Reading the interface of a minibinder against DNA polymerase III subunit chi

The starting design is an 83-residue minibinder that lays its beta strands across helices and loops of DNA polymerase III subunit chi from Sphingomonadales. Nothing here is measured: the structures and the binding effects are all computed predictions.

Target sequence: MRVDFYQLSRDPAESALALIAGKVAENGERLLVVSGDLAQRQRICQALWSAGPESFLANGFAGEGNEDRQPILLSDAPDPVNGARFMAIADGQWREGERAFTRTFFLFDDTTLQHARDTWRMLRTRDGVEHHYWKQEGGRWVQAG

Starting binder: MKDSDKFRVAIISEDGKGKVKTEPKTVTLKELKELVKQGLDLQVAKLDKNGKPKYKIKVFNAKKKGKFTLDDVKKKLEEAKNQ

Folding the sequences together gives this model.
């Protein structure tokens, strides 16, 4: 299992998610996006549909039907009903599904920084977990650990 | 829906290996009608006068025998507007 920690600075989570979701989609993979905040899920939905004139990332909400057919599923739970092997956590609250994801993108900000540090320490104690840390510098995501 | 309306669509397909492909397109009402007739898996957003997506819906026809029509798309768009 791989976990990438993305420290949000001035950009909102939905901007980073649009980039992440775009790369996952380019590889033909499905994505599960998790946030407990309905307003955030709605902003993410709009950001994915409005990412640019040639970027239109199809997505749907858990609970709206056809969940299993969504390339990108927006949910409040780490349940990959769409068959996603990739998860993005948008609200800085660490979650695990019943099965390990191939890769989890864990987005956090200043308000969730301590929880992210605690999660990092917890993951270090697990066998078979690879974790990486990314910061945004000069408008680019740079690996910092 | 009017002939002058523009729509952003995402055409969703899978290859034989289970990889998902999403193809974005901006279309007129006439072109949208043709896409719906083909029974493609679609997500559709009506664009406002500034080209911004409004009232998004999901249309999935490919795995079910085609009862999804342009009138169904219109109904779904109106329902999404009222949410």
């Amino acid at each position: 299992m791989r976990v990438d920690f993305y420290q949000l600075s001035r950009d909102p989570a939905e901007s980073a998610l649009a980039l992440i979701a775009g790369k996952v989609a380019e590889n033909g993979e499905r994505l599960l996006v998790v946030s407990g905040d309905l307003a955030q899920r709605q902003r993410i939905c709009q950001a994915l549909w409005s990412a640019g004139p040639e970027s239109f990332l199809a997505n749907g909400f858990a609970g709206e039907g056809n969940e299993d057919r969504q390339p990108i599923l927006l949910s409040d739970a780490p349940d990959p009903v769409n068959g996603a092997r990739f998860m993005a956590i948008a609200d800085g609250q660490w979650r695990e599904g019943e099965r390990a994801f191939t890769r989890t993108f864990f987005l956090f900000d200043d308000t969730t920084l301590q929880h992210a540090r605690d999660t990092w320490r917890m993951l270090r104690t697990r066998d078979g977990v690879e974790h990486h840390y990314w910061k945004q510098e000069g408008g680019r995501w740079v690996q910092a650990g | 829906m009017k002939d002058s309306d523009k729509f952003r669509v995402a055409i969703i397909s899978e290859d034989g290996k289970g990889k998902v492909k999403t193809e974005p397109k901006t279309v007129t009402l006439k072109e949208l009608k043709e896409l719906v007739k083909q029974g493609l898996d679609l997500q559709v957003a009506k664009l406002d006068k500034n080209g911004k997506p409004k009232y998004k819906i999901k249309v999935f026809n490919a795995k079910k025998k085609g009862k999804f029509t342009l009138d169904d798309v219109k109904k779904k768009l109106e329902e999404a507007k009222n949410q």

At one edge, the binder's second strand makes backbone hydrogen bonds with the target's Gly28 to Arg30 loop. In the middle, binder Gln43 hydrogen-bonds to target Asn59 and Gln70, while its neighbours cover target Trp49, Phe56 and Pro71. Salt bridges ring this patch. Each mutant is built on the best design so far, called the reference, and compared with it.

1. Do Ala10Gly and Gln43Asp together help or hurt binding? They hurt, the prediction says. Without its methyl group, binder position 10 all but loses target Phe56. The shorter Asp43 keeps the hydrogen bond to the backbone of target Asn59 and gains contact with Phe56, but no longer bonds to Gln70 or reaches Trp49. Either loss of reach could be responsible.

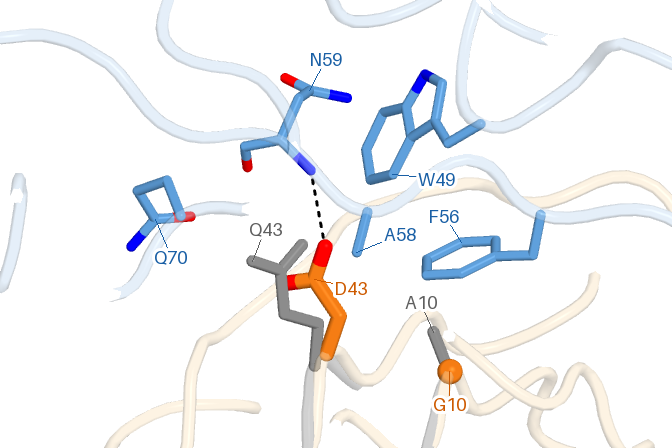
Gln43Asp and Ala10Gly beside target Trp49, Phe56, Asn59 and Gln70, with old side chains gray, new ones orange and target residues blue. Dashes in these pictures mark polar contacts in a single prediction; the text counts only contacts that most of the models share.

2. Would swapping the reference for the Val9Tyr and Val20Arg mutant improve our hit? No, it is a large predicted setback. Binder Val20 normally sits against target Gly28, Arg30 and Pro71, while binder Val9 only grazes target Phe56. The mutant cannot be placed reliably on the target. The bulkier side chains may crowd the interface or disturb the binder's own sheet.

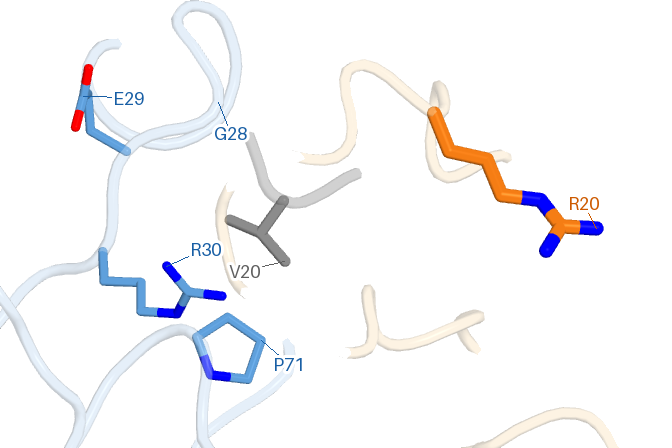
Val20Arg, with the mutant laid onto the earlier design's pose, near target Gly28, Glu29, Arg30 and Pro71.

3. How does Gly18Glu bind compared with the reference? It is predicted to bind more weakly. Gly18, in the binder's second strand, makes a backbone hydrogen bond to target Arg30. Glutamate loses that bond and only brushes target Glu29. Glycine can adopt backbone shapes that other residues resist, which may matter here, and an acid is probably a poor neighbour for Glu29.

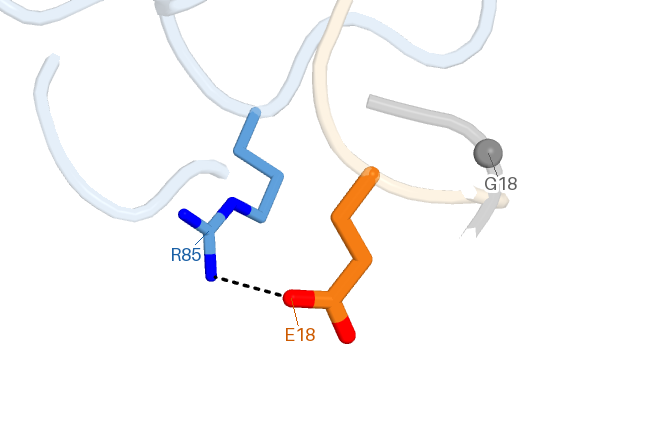
Gly18Glu, with the old binder laid onto the new pose and target Arg85 drawn.

4. Should we agree that Arg8Glu with Gln43Phe makes a better binder? No, the computed binding is far worse. In the reference, binder Arg8 rests on target Phe56 and binder Gln43 supplies central hydrogen bonds. One substitution reverses a charge, and the other brings a ring that cannot make those bonds. No trustworthy bound arrangement emerges, and their effects cannot be separated.

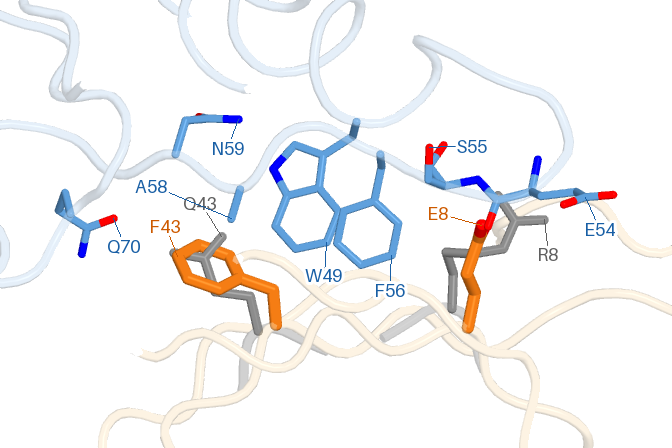
Gln43Phe and Arg8Glu with target residues including Trp49, Glu54, Phe56, Asn59 and Gln70.

5. Is the Ile12Leu and Gln43Asn mutant at least as good as the reference? No, it is predicted to fall short. Binder Leu12 keeps target Pro71 but loses Ala58. Binder Asn43 still lies against the target, without the hydrogen bonds to its Asn59 and Gln70. Asparagine offers the same amide on a shorter stem, so reach may be the problem, although Leu12 could share the blame.

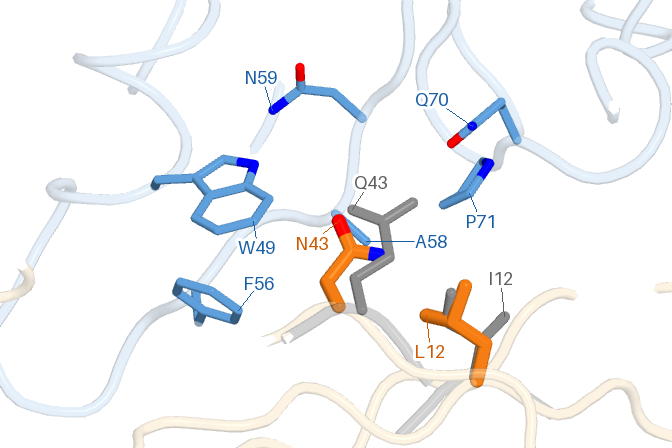
Gln43Asn and Ile12Leu near target Trp49, Ala58, Asn59, Gln70 and Pro71.

6. Does Lys19Leu help or hurt? It hurts predicted binding. Both side chains lie against target Gly28 from the binder's second strand, but only lysine can form the salt bridge with target Glu29. That missing charge pair is the likeliest cause, though some packing elsewhere also slips.

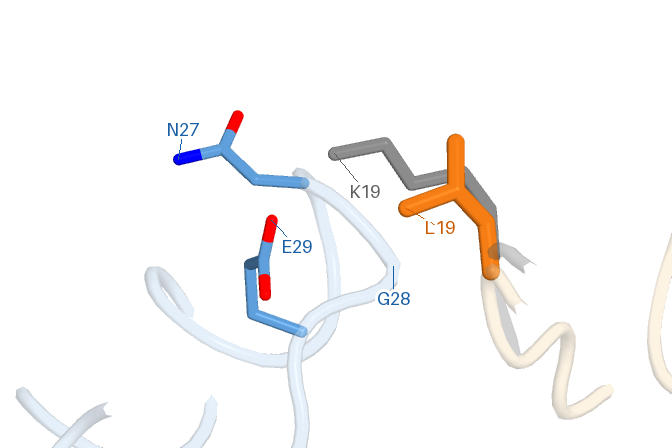
Lys19Leu beside target Asn27, Gly28 and Glu29.

7. Would trading the reference for Lys58Ile improve the design? Yes, it is a predicted improvement, and it becomes the reference. Lys58, in the binder's fourth strand, touches target Gly60 and pairs with Glu64, whereas isoleucine merely skims target Asn59 and Gln70. The gains appear elsewhere: binder Arg8 meets target Pro53, and the binder's own Pro53 settles on target Trp49 and Ser50. Isoleucine suits beta strands, so it may help by adjusting how the sheet sits.

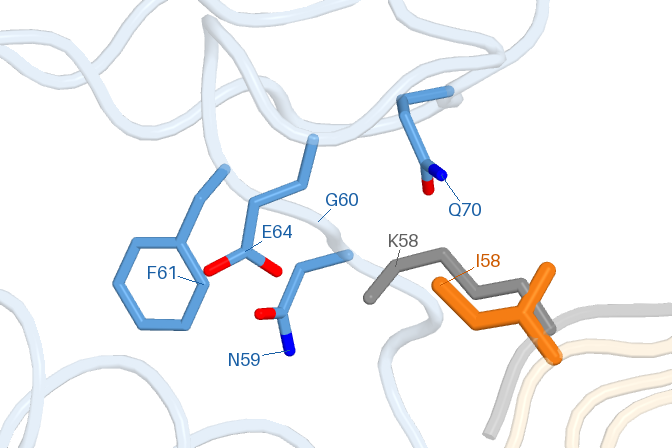
Lys58Ile near target Asn59, Gly60, Phe61, Glu64 and Gln70.

8. How does Lys56Arg bind relative to this reference? More tightly, by prediction, and it is carried forward. Like the lysine, binder Arg56 lies on target Trp49 and hydrogen-bonds to the backbone of Asn59, but it also reaches target Phe56. Arginine's flat guanidinium group suits aromatic neighbours. That gain seems to outweigh binder Lys63 losing its salt bridge with target Asp68 and its contact with Arg69.

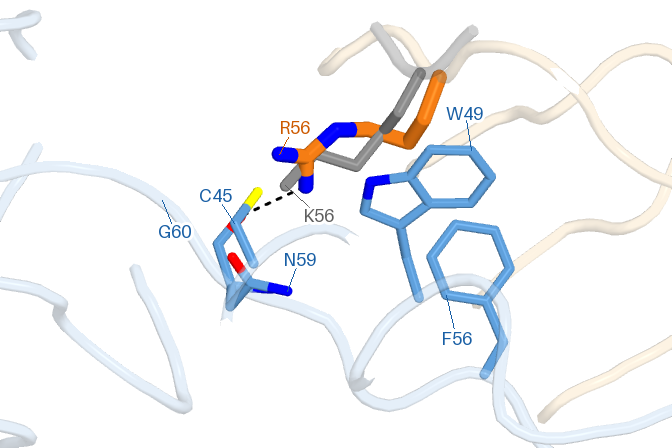
Lys56Arg among target Cys45, Trp49, Phe56, Asn59 and Gly60.

9. Is it fair to call Asp71Glu a better binder? No, it is predicted to be about equal, so the reference keeps its aspartate. This position, in the binder's second helix, has no lasting contact with the target in either form. Lengthening an acid there would be expected to change little.

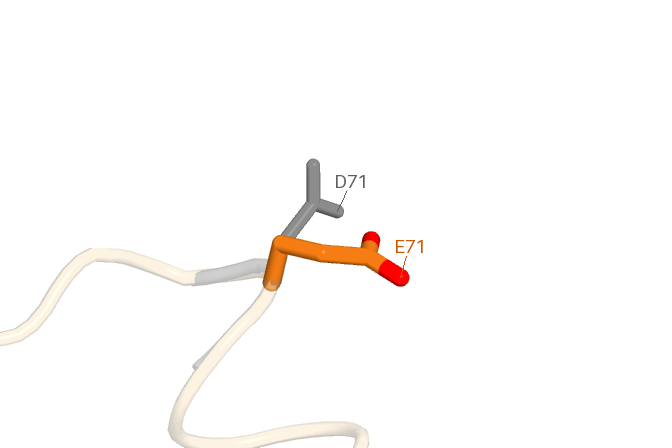
Asp71Glu, with no target residue close enough to draw.

10. Does Lys54Gln with Ala62Val clear the bar set by the reference? Yes, it surpasses it in the prediction, and both substitutions are kept. Before and after, binder position 54 in the fourth strand only grazes target Trp49, and binder loop position 62 only grazes target Arg69. The contacts do not explain the gain, and neither substitution can claim it alone.

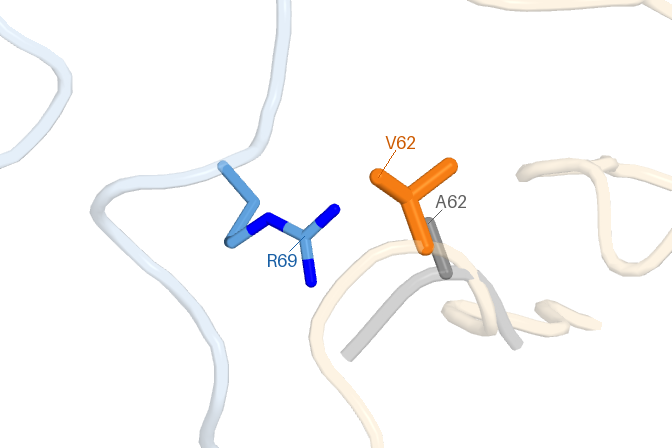
Ala62Val beside target Arg69.

11. Does Arg8His help or hurt? It hurts predicted binding badly. Histidine, in the binder's first strand, still touches target Pro53 and Phe56 but loses arginine's hydrogen bond to that proline's backbone. Binder Pro24 also comes away from target Ser55 and Phe56, and binder Arg56 from target Phe56. Arginine's long reach probably helps hold this whole target loop against the sheet.

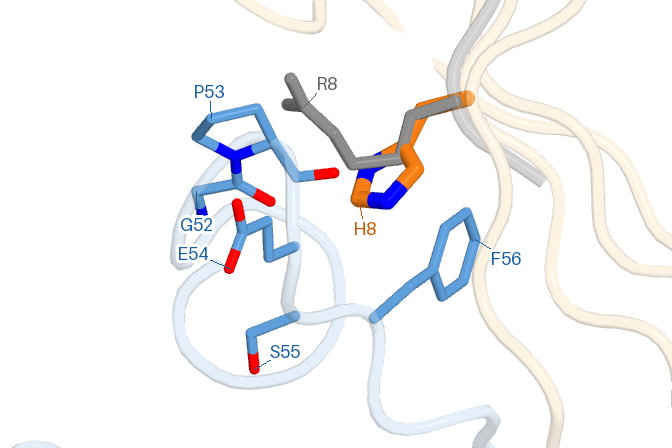
Arg8His against the target loop from Gly52 to Phe56.

12. Would switching to the Pro24Val and Arg56Pro mutant improve our hit? No, the modelled setback is large. Binder Val24 keeps only target Phe56, giving up Glu54 and Ser55. Binder Pro56 still touches target Trp49 and Phe56 but loses the hydrogen bond to Asn59, and other packing on Trp49 falls away. Proline lacks a backbone NH and may distort the fourth strand, though either substitution could contribute.

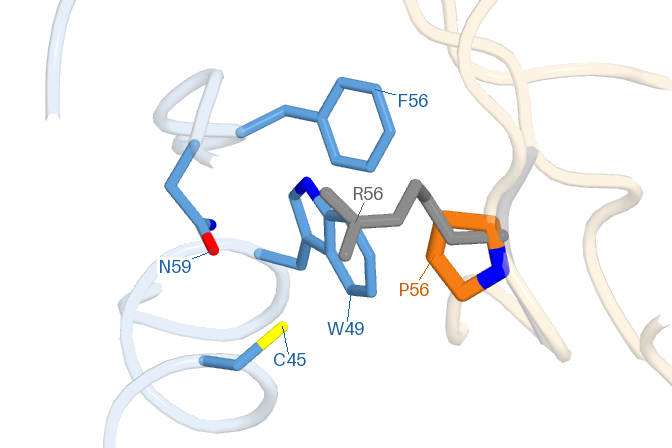
Arg56Pro near target Cys45, Trp49, Phe56 and Asn59.

13. How does Gln43His bind compared with the reference? Far more weakly, according to the prediction. From the binder's third strand, histidine keeps the packing on target Phe56 and Ala58 and the hydrogen bond to Gln70. It loses the bond to the backbone of target Asn59, and binder Pro24 leaves target Phe56. This lone substitution suggests that a rigid ring cannot bridge the partners that glutamine's flexible amide does.

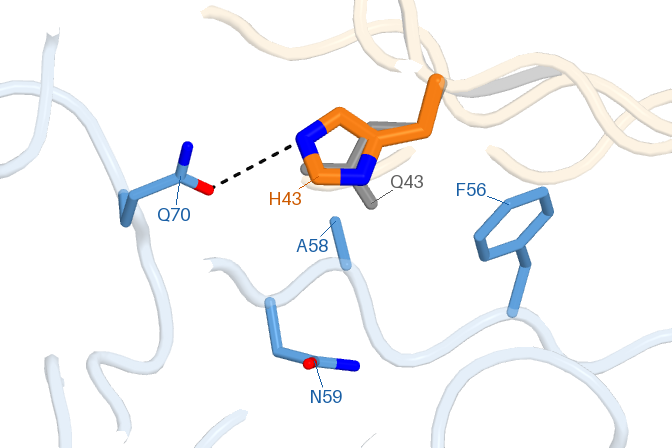
Gln43His among target Phe56, Ala58, Asn59 and Gln70.

14. Can we agree that Glu14Lys with Lys63Ile binds better? No, it is expected to bind worse. Binder Glu14 forms a salt bridge with target Arg30, and lysine puts a like charge there instead. Binder loop position 63, which touches target Arg69 in the current reference, still does so as isoleucine. Repulsion is the more obvious suspect, but it is not tested alone.

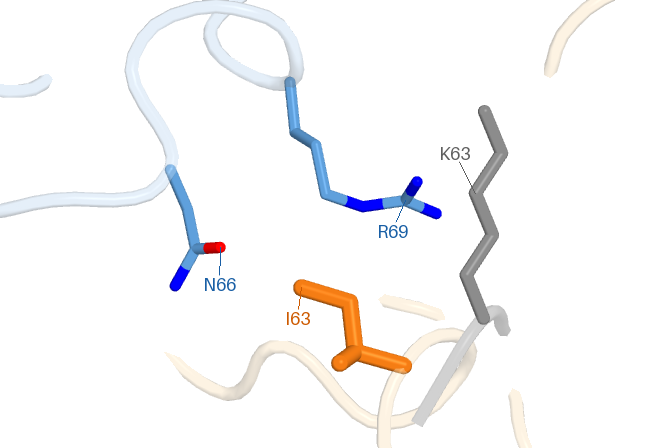
Lys63Ile beside target Asn66 and Arg69.

15. Does Arg56Tyr at least match the reference? No, it falls far short in the prediction. Binder Tyr56 lies against target Cys45 and Trp49, but loses the contact with target Phe56 and the hydrogen bond to the backbone of Asn59. Covering the tryptophan is apparently not enough, since the site seems to need a long hydrogen-bond donor as well.

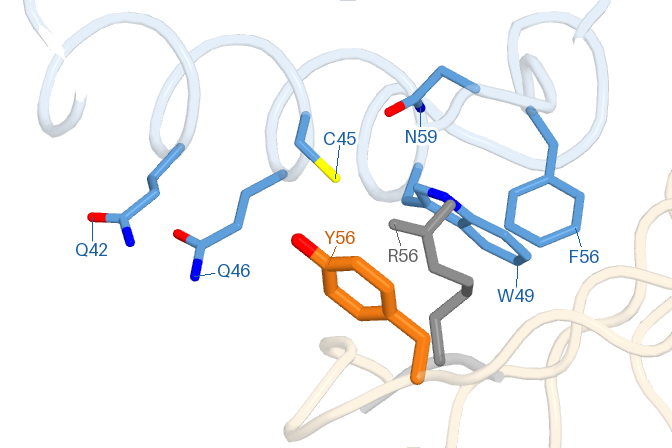
Arg56Tyr with target residues including Cys45, Trp49, Phe56 and Asn59.

16. Does Gln54Thr help or hurt? It hurts predicted binding greatly. Either side chain at this binder position only skims target Trp49, and the visible loss lies elsewhere, between binder Pro24 and target Phe56. The contacts do not account for so large a drop.

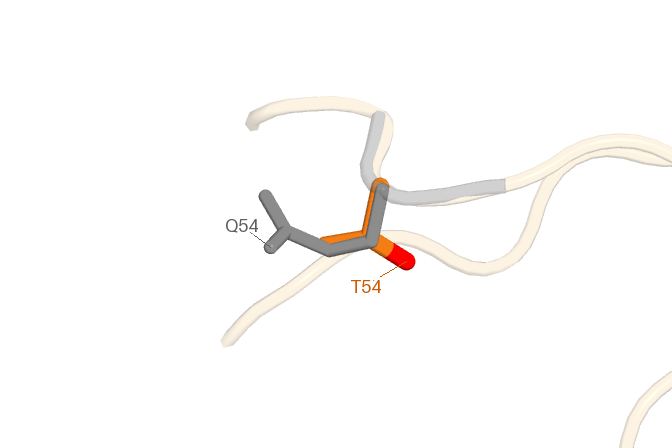
Gln54Thr, with no target residue near enough to show.

The best design is mutant 10, which carries Lys54Gln, Lys56Arg, Lys58Ile and Ala62Val. It is predicted to bind far better than the start, with a confidently modelled interface.

Final binder: MKDSDKFRVAIISEDGKGKVKTEPKTVTLKELKELVKQGLDLQVAKLDKNGKPQYRIIVFNVKKKGKFTLDDVKKKLEEAKNQ

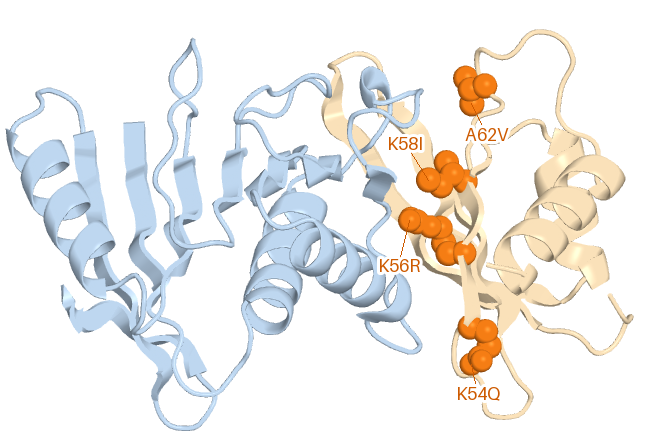
The whole final complex, with the target pale blue, the binder pale orange and side chains that differ from the start as orange spheres.

So what does this target want from a binder? The predictions favor long side chains that cover its Trp49 and Phe56 patch while donating hydrogen bonds to its backbone. On the binder, that means arginine at 8, glutamine at 43 and arginine at 56. Binder Ala10, Pro24, Ala45 and Pro53 fill in around those rings, and binder Ile12 and Val20 cover target Pro71.

At the rim, the predictions favor keeping binder Gly18 and the charges that complement the target: binder Lys19 opposite target Glu29, and probably binder Glu14 opposite target Arg30. Not every salt bridge earns its place, since isoleucine does better than lysine at binder position 58. Binder Gln54 and Val62 are favored as a pair, for reasons the contacts leave open.

The predictions advise against histidine at binder position 8, shorter or ring-shaped side chains at 43, tyrosine and probably proline at 56, threonine at 54, and a positive charge facing target Arg30. Several of these keep much of the packing yet lose a hydrogen bond to the target's backbone, so check those bonds first in any new design.